Interviewer: What chemical problem does this site pose for a binder?

Designer: It is a helical surface where charged side chains lie among small, partly nonpolar ones, so a binder must cover carbon while accommodating both signs of charge. The target is small ribosomal subunit protein bS20 from an unclassified Candidatus Sumerlaeota organism, and the binder is a nanobody. The complex structures and the outcomes drawn from them are all computed, not measured.

Interviewer: The target sequence is MPNKESAKKRVRQNERKNQRNRAAKSEMRTMVKATLTEAQVTAAVPTEKLQGTQSLISRLCKRGVIHKKKAARIQSRLTRNVNKVAKKEE

The starting nanobody is QVQLQESGGGLVQAGGSLRLSCKASGITVSSDLMTWYRQAPGKERELVALIYNSFFGRTVDSVKGRFTISRDNVQNTVYLEMNNLKPEDTAVYYCNAFSADDGGDYWGQGTQVTVSS

This is the structural model for those sequences.
């Protein structure tokens, strides 16, 4: 049977997890935006940045931070949008 | 409260140079995606340069070799060094921050750059 001390410990652990998850999602959003923006600026695929961003999305999905369907959608849209921008001719 | 303050704009003759500054408060430029945009009268805002997650800056082809983006993490400031300015560079230049901390998208008020022939 949990006591007051166990309940307080659980609350602290949950808050630490939530904070870490929010930070991880924010980092993911920033890396996605940065990858697309670099592709727009250079008109080329930023291969290292794209690979790093796709890896981060996969890790967050494996950790359960984002749903599998959401991860797949983000990864697919990112790859599609980067390739579209990199092929643009002026 | 997040604030971006551009400065360093002005009137300059073609071939001249200016350095724009974007001083940030409420966010940390070292971890954020920092971008310069510009908007000429009657045109859509366009991307000029970015700096993110390293010491590498990138500029669009139309200003490559003439503009350089950099940052000073101690002063929490991003710079756009503009050399060999041309009349087509005339625009309001905007600093943008996409924050790694909260995912927020923040804009400065803009600074006018006018290049006369």
């Amino acid at each position: 049977m949990p006591n007051k001390e166990s309940a307080k410990k659980r609350v602290r652990q949950n808050e630490r997890k939530n904070q870490r998850n929010r930070a991880a999602k924010s980092e993911m959003r920033t890396m996605v935006k940065a990858t697309l923006t670099e592709a727009q600026v250079t008109a080329a695929v930023p291969t290292e940045k794209l690979q790093g961003t796709q890896s981060l999305i996969s890790r967050l999905c494996k950790r359960g931070v984002i749903h599998k369907k959401k991860a797949a959608r983000i990864q697919s849209r990112l790859t599609r949008n980067v390739n579209k921008v990199a092929k643009k001719e002026e | 409260q997040v604030q971006l303050q551009e400065s360093g704009g002005g009137l300059v003759q073609a071939g001249g140079s200016l350095r724009l500054s974007c001083k940030a408060s409420g966010i940390t430029v070292s971890s954020d995606l920092m971008t310069w945009y510009r908007q000429a009268p009657g045109k859509e805002r366009e991307l000029v340069a970015l700096i993110y997650n390293s010491f590498f800056g990138r500029t669009v082809d139309s200003v490559k070799g003439r503009f350089t983006i950099s940052r000073d993490n101690v002063q929490n400031t991003v710079y756009l060094e503009m050399n060999n300015l041309k009349p087509e560079d005339t625009a309001v230049y905007y600093c943008n921050a996409f924050s790694a901390d909260d995912g927020g998208d923040y804009w400065g008020q803009g600074t006018q750059v006018t290049v006369s022939s």

With residues numbered sequentially along each chain, how do the two meet?

Designer: The binder's CDR3 lies against target Ser26, Arg29, Thr30 and Lys33. CDR1 meets Lys33 and Ala34, while CDR2 and the framework cover the stretch from Thr30 to Val41. This design is the first incumbent, the best so far, on which each trial builds and against which it is judged.

Interviewer: What does p.Leu33Ala/p.Phe98Val do to the nanobody?

Designer: It is predicted to be very harmful. Leu33 in CDR1 rests on target Lys33 and Ala34, and Phe98 in CDR3 covers Arg29, Thr30 and Lys33. The variant has no reliable pose. Shrinking both side chains probably removes too much nonpolar surface, though their effects cannot be separated.

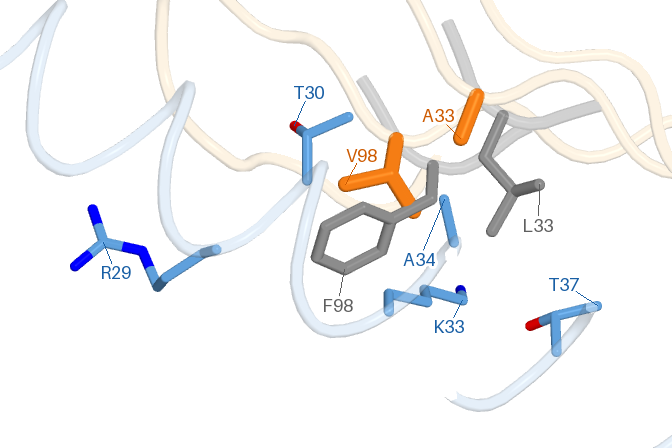
The p.Leu33Ala/p.Phe98Val edits near target Arg29, Thr30, Lys33 and Ala34, with old side chains gray, new ones orange and target residues blue. The close-ups each come from a single predicted structure, whose polar contacts are dashed; the text follows the consensus of the predictions, so the two can differ.

Interviewer: And p.Leu50Tyr, in CDR2?

Designer: The calculation disfavors it. Leu50 lies against target Thr37, Glu38 and Val41. Tyrosine brings a larger, stiffer side chain that this design may not accommodate, but no dependable pose emerges to show why.

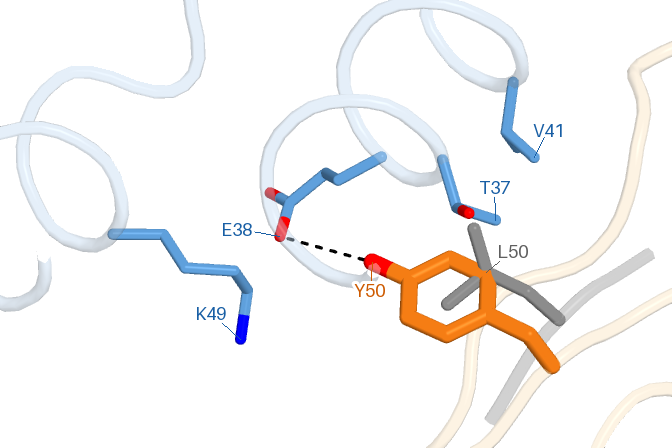
The p.Leu50Tyr edit beside target Thr37, Glu38 and Val41.

Interviewer: How about p.Leu33Ile/p.Gly103Leu?

Designer: That pair comes out behind in the prediction. Isoleucine reshapes the side chain facing target Lys33 and Ala34, and leucine adds bulk where CDR3 only grazes Ser26. The binding geometry becomes uncertain, and either edit could be responsible.

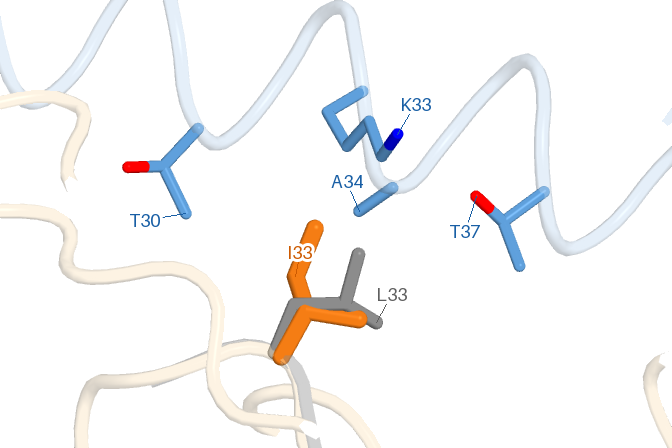
The p.Leu33Ile edit overlaid on the earlier pose, near target Thr30, Lys33 and Ala34.

Interviewer: What about reversing a CDR2 charge with p.Arg58Glu?

Designer: It is predicted to be harmless, with no clear gain, so the incumbent stays. Arg58 forms a salt bridge with target Glu38, whereas glutamate puts a like charge nearby and touches Thr42. The bridge therefore seems dispensable, perhaps because water screens these charges.

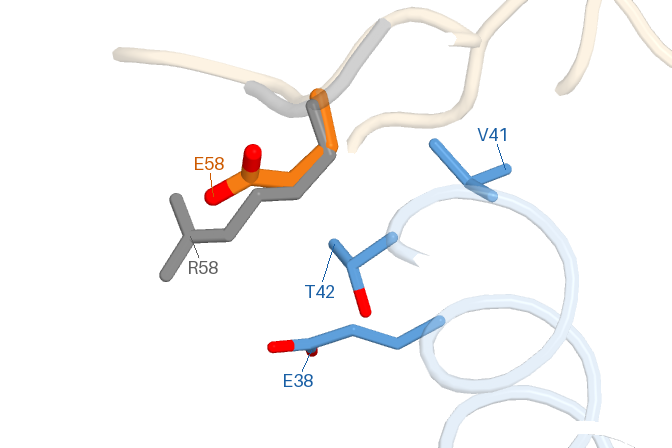
The p.Arg58Glu edit with target Glu38, Val41 and Thr42.

Interviewer: What happens with p.Leu33Val?

Designer: This variant is predicted to bind more tightly and becomes the incumbent. Valine keeps leucine's contacts with target Lys33 and Ala34 and adds Thr30. Binder Tyr52 gains a hydrogen bond to Thr30, and the backbones of Ala100 and Asp101 bond to Arg29, although Leu50 loses touch with Val41. The shorter nonpolar side chain may let the neighboring loops settle against the helix.

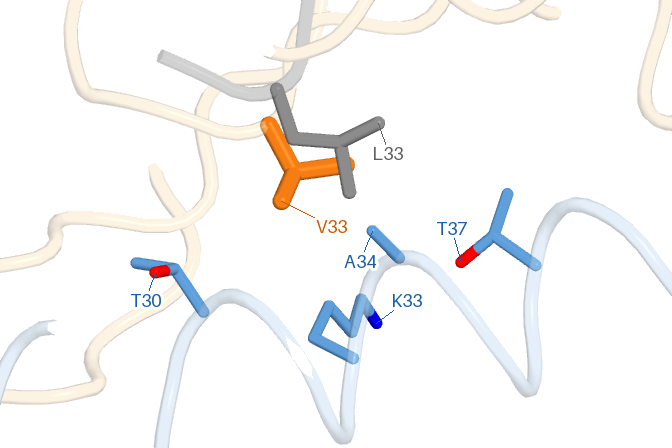
The p.Leu33Val edit facing target Thr30, Lys33 and Ala34.

Interviewer: And p.Val33Asp at the same position?

Designer: The predicted effect is strongly negative. Valine's contacts with target Thr30, Lys33 and Ala34 give way to an unresolved pose. Aspartate is similar in size and might seem a partner for the lysine, but stripping water from a carboxylate in this tight spot is probably too costly.

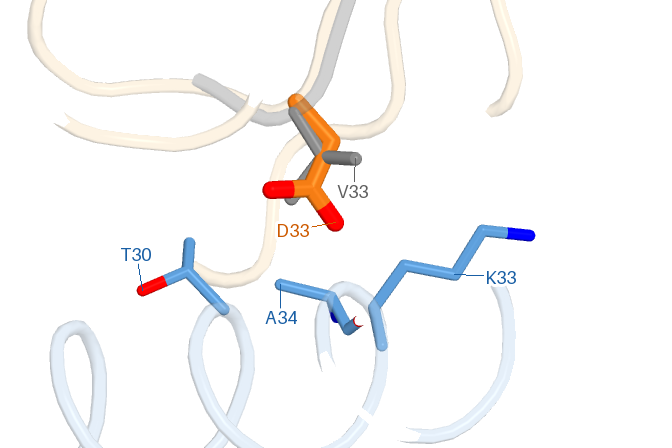
The p.Val33Asp edit superimposed on the earlier pose, with target Thr30, Lys33 and Ala34.

Interviewer: How does p.Phe55Tyr/p.Phe98Gly fare?

Designer: It falls far behind in the prediction. Phe55 in CDR2 has no consistent target contact, while glycine at 98 removes the whole side chain covering Arg29, Thr30 and Lys33. No trustworthy pose remains. The missing ring is the likelier cause, though it is not isolated here.

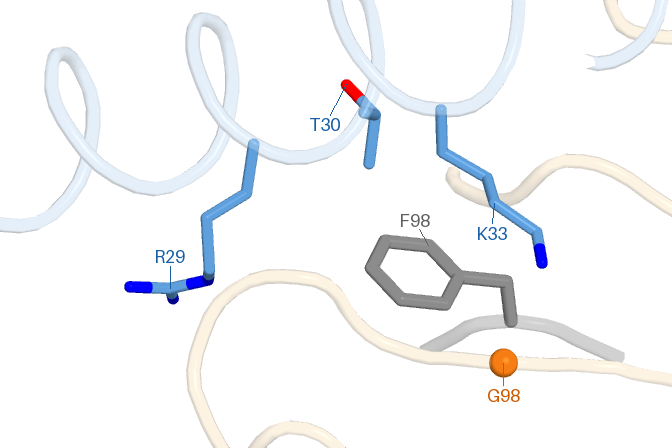
The p.Phe98Gly edit placed on the earlier pose, beside target Arg29, Thr30 and Lys33.

Interviewer: What of p.Leu50Tyr/p.Asp105Tyr?

Designer: The calculation strongly disfavors it. In the incumbent, Leu50 touches target Thr37 and Glu38, and Asp105 in CDR3 forms a salt bridge with Lys33. The edits add two bulky rings and remove that acid, and the variant cannot be placed with confidence.

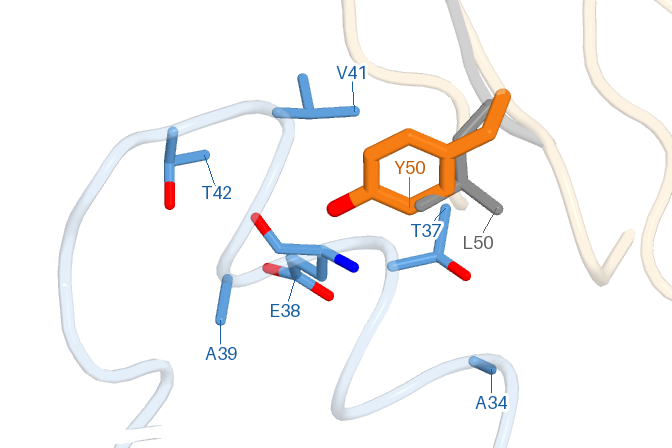
The p.Leu50Tyr edit overlaid on the earlier pose, near target Ala34, Thr37, Glu38 and Val41.

Interviewer: And p.Tyr52Ile/p.Asp101His?

Designer: Predicted binding is much weaker. Tyr52 in CDR2 covers target Thr30, Met31 and Ala34 and hydrogen-bonds to Thr30, which an isoleucine side chain cannot do. Asp101 bonds to Arg29 through its backbone, which histidine could in principle preserve. That points toward the tyrosine, but without a credible pose it remains an inference.

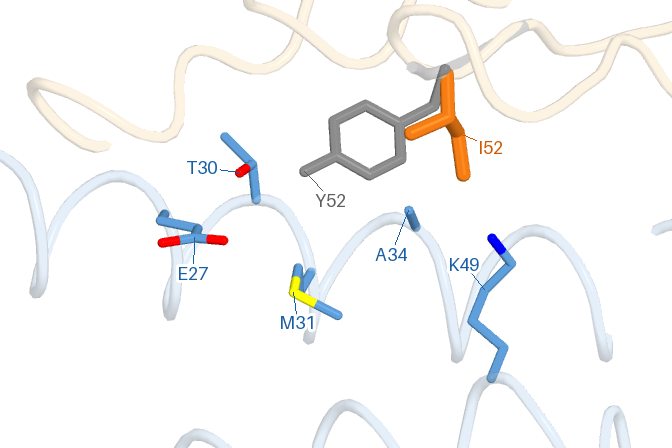
The p.Tyr52Ile edit set on the earlier pose, with target Thr30, Met31 and Ala34.

Interviewer: What does p.Leu50Tyr/p.Asp105Asn give?

Designer: A large predicted loss. Tyrosine again replaces the leucine on target Thr37 and Glu38, and the pose is again uncertain. Asparagine keeps roughly aspartate's shape but lacks the charge for a salt bridge to Lys33. That charge may matter, although both edits at 105 come with Tyr50.

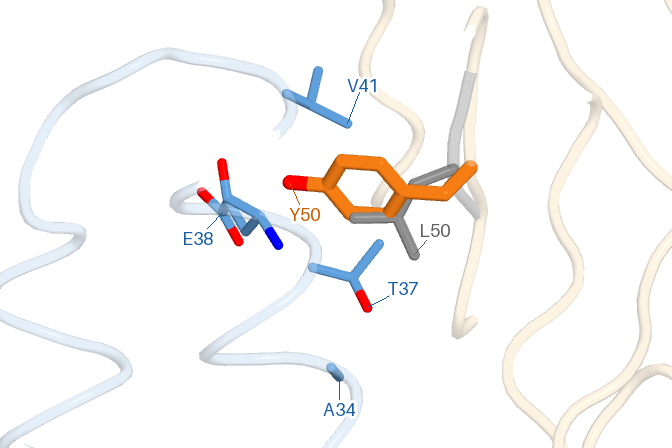
The p.Leu50Tyr edit superimposed on the earlier pose, among target Ala34, Thr37, Glu38 and Val41.

Interviewer: And p.Leu50Tyr/p.Phe56Pro?

Designer: This pair is favored by the calculation, and both edits enter the incumbent. Tyr50 keeps the contacts with target Thr37 and Glu38, reaches Val41 and hydrogen-bonds to Glu38, while framework Leu47 loses Thr37. Neither residue at 56 makes steady target contact, though proline may restrict CDR2's shape. Unlike the earlier Tyr50 variants, this one has Pro56 and combines Val33 with Asp105, so the ring's value seems to depend on its surroundings.

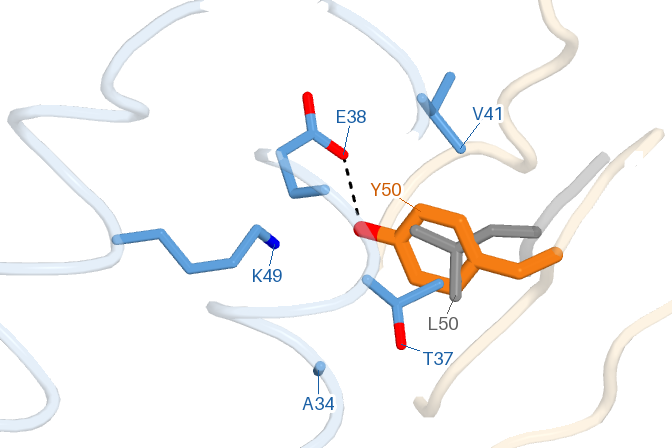
The p.Leu50Tyr edit with target Ala34, Thr37, Glu38 and Val41.

Interviewer: What is the effect of p.Val33Leu/p.Phe98Gln?

Designer: It is predicted to be very harmful. Leucine loses valine's contact with target Thr30. Glutamine still touches Lys33 and bonds to Arg29's backbone, but also leaves Thr30. The hydrogen bonds from Tyr52 to Thr30 and from Ala100 and Asp101 to Arg29 disappear. New backbone bonds from Ser99 to Thr30 and Gly103 to Ser26 apparently cannot make up for the lost fit.

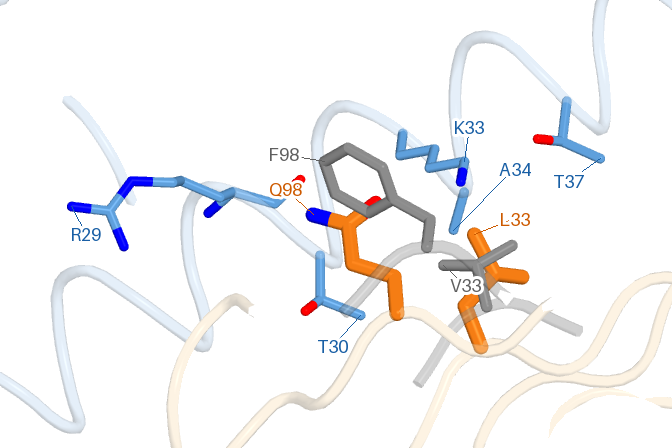
The p.Val33Leu/p.Phe98Gln edits near target Arg29, Thr30, Lys33 and Ala34.

Interviewer: How about p.Asp32Ser/p.Phe98Leu?

Designer: The variant is predicted to bind more weakly. Position 32 in CDR1 has no lasting target contact before or after, and leucine touches the same Arg29, Thr30 and Lys33 as phenylalanine. However, Ala100 loses its backbone bonds to Ser26 and Arg29, and Asp101 its bond to Arg29, while Asn96 bonds to Lys33 and Gly103 to Ser26. The ring may help position CDR3, though the serine could also contribute.

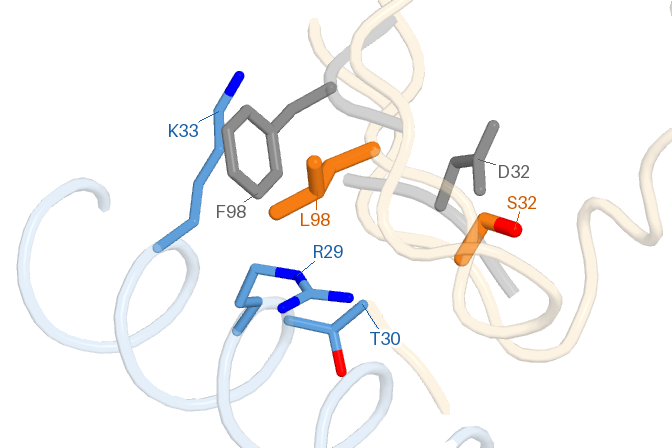
The p.Asp32Ser/p.Phe98Leu edits, with target Arg29, Thr30 and Lys33.

Interviewer: And p.Tyr50Leu/p.Phe98Glu?

Designer: The prediction puts it far behind. Leucine cannot make Tyr50's hydrogen bond to target Glu38, and glutamate replaces the ring over Arg29, Thr30 and Lys33 with a charge. No convincing pose results. Two positive neighbors do not appear sufficient to make an acid suitable, though the edits are confounded.

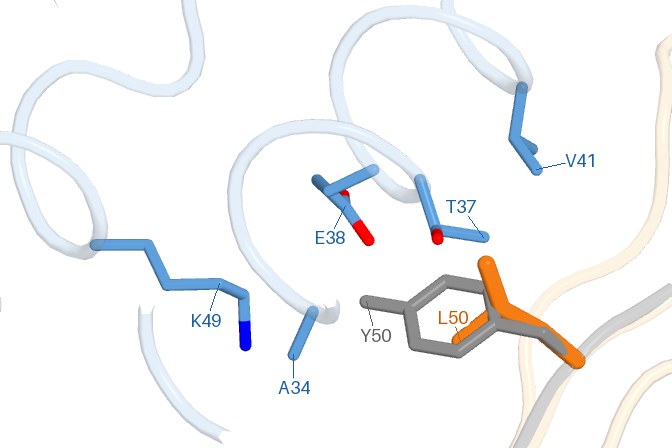
The p.Tyr50Leu edit overlaid on the earlier pose, beside target Thr37, Glu38 and Val41.

Interviewer: What happens with p.Phe98Tyr/p.Asp102Glu?

Designer: The predicted effect is about neutral, and the incumbent stays. Tyr98 keeps only target Lys33 among phenylalanine's partners, and Glu102 loses aspartate's faint contact with Arg29. Val33 and Tyr52 lose their respective contact and hydrogen bond with Thr30, but Ala100 now rests on Ser26 and Asp101 bonds to it. These gains may offset the losses, with an aromatic ring still in place.

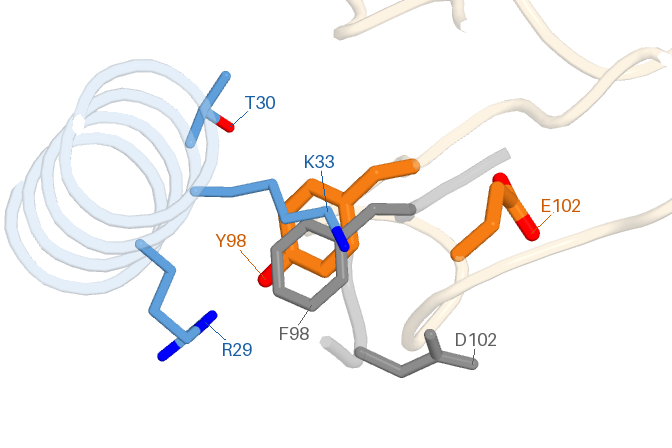
The p.Phe98Tyr/p.Asp102Glu edits near target Arg29, Thr30 and Lys33.

Interviewer: And p.Gly104Glu, in CDR3?

Designer: Its predicted effect is negative. Neither residue has a consistent target contact, so the contacts offer no explanation. The loop may need glycine's backbone freedom.

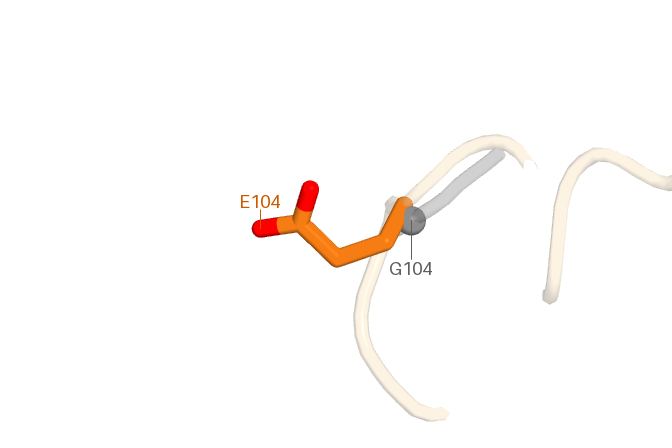
The p.Gly104Glu edit, with no target residue close enough to be drawn.

Interviewer: What about p.Ser31Arg/p.Ser54Lys?

Designer: The pair is predicted to be helpful, and both edits are kept. Ser31 in CDR1 only brushes target Thr30, and arginine brushes Ser26 as well. Position 54 in CDR2 makes no steady contact as serine or lysine. Such small changes do not explain the gain, and neither edit can be credited alone.

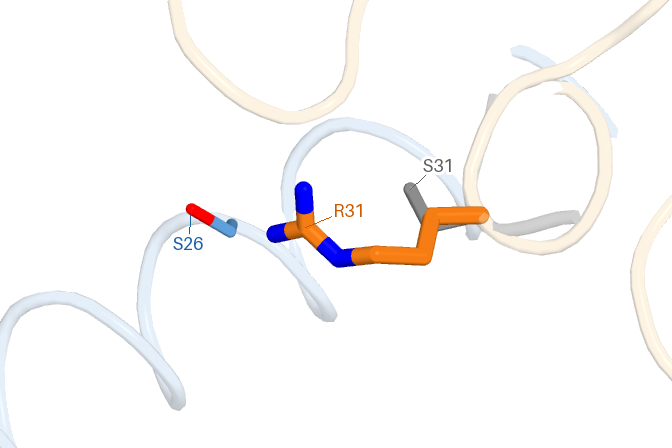
The p.Ser31Arg edit near target Ser26.

Interviewer: Where does that leave the design?

Designer: That incumbent is the best overall. It carries p.Ser31Arg/p.Leu33Val/p.Leu50Tyr/p.Ser54Lys/p.Phe56Pro and comes out far ahead of the start in the prediction, with a confidently modelled interface. Its sequence is QVQLQESGGGLVQAGGSLRLSCKASGITVSRDVMTWYRQAPGKERELVAYIYNKFPGRTVDSVKGRFTISRDNVQNTVYLEMNNLKPEDTAVYYCNAFSADDGGDYWGQGTQVTVSS

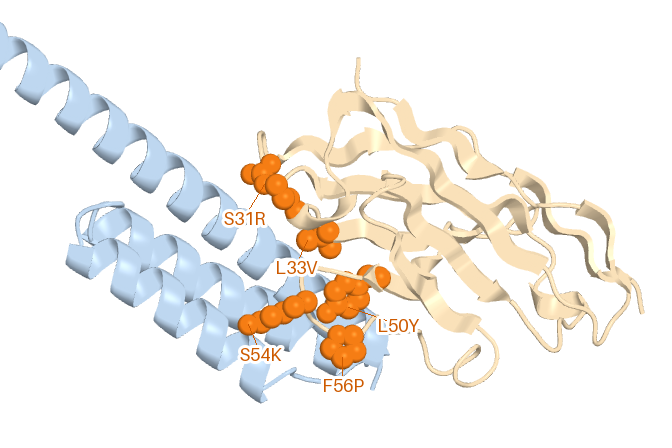
The whole final complex, with the target pale blue, the binder pale orange and side chains that differ from the start as orange spheres.

Interviewer: So what does this target want from a binder?

Designer: The predictions favor close, largely nonpolar coverage of target Thr30, Lys33 and Ala34. The best-supported choice is a compact valine at binder position 33. Paired edits suggest an aromatic ring at 98 and tyrosine at 52, which hydrogen-bonds to Thr30, with Ala100's backbone bonding to Ser26 and Arg29. Farther along, Tyr50 covers Ala34, Thr37 and Val41 and bonds to Glu38, but is favored only in the variant combining it with Val33, Pro56 and Asp105. Framework Leu47 and Val60 rest on Val41, while Arg58's salt bridge appears optional.

The calculation disfavors aspartate at 33, glutamate in place of Gly104, and every variant lacking an aromatic ring at 98. Replacing Asp105 also looks risky, though it is never changed alone. Here, a close fit to the helix seems a better guide than pairing each target charge with its opposite.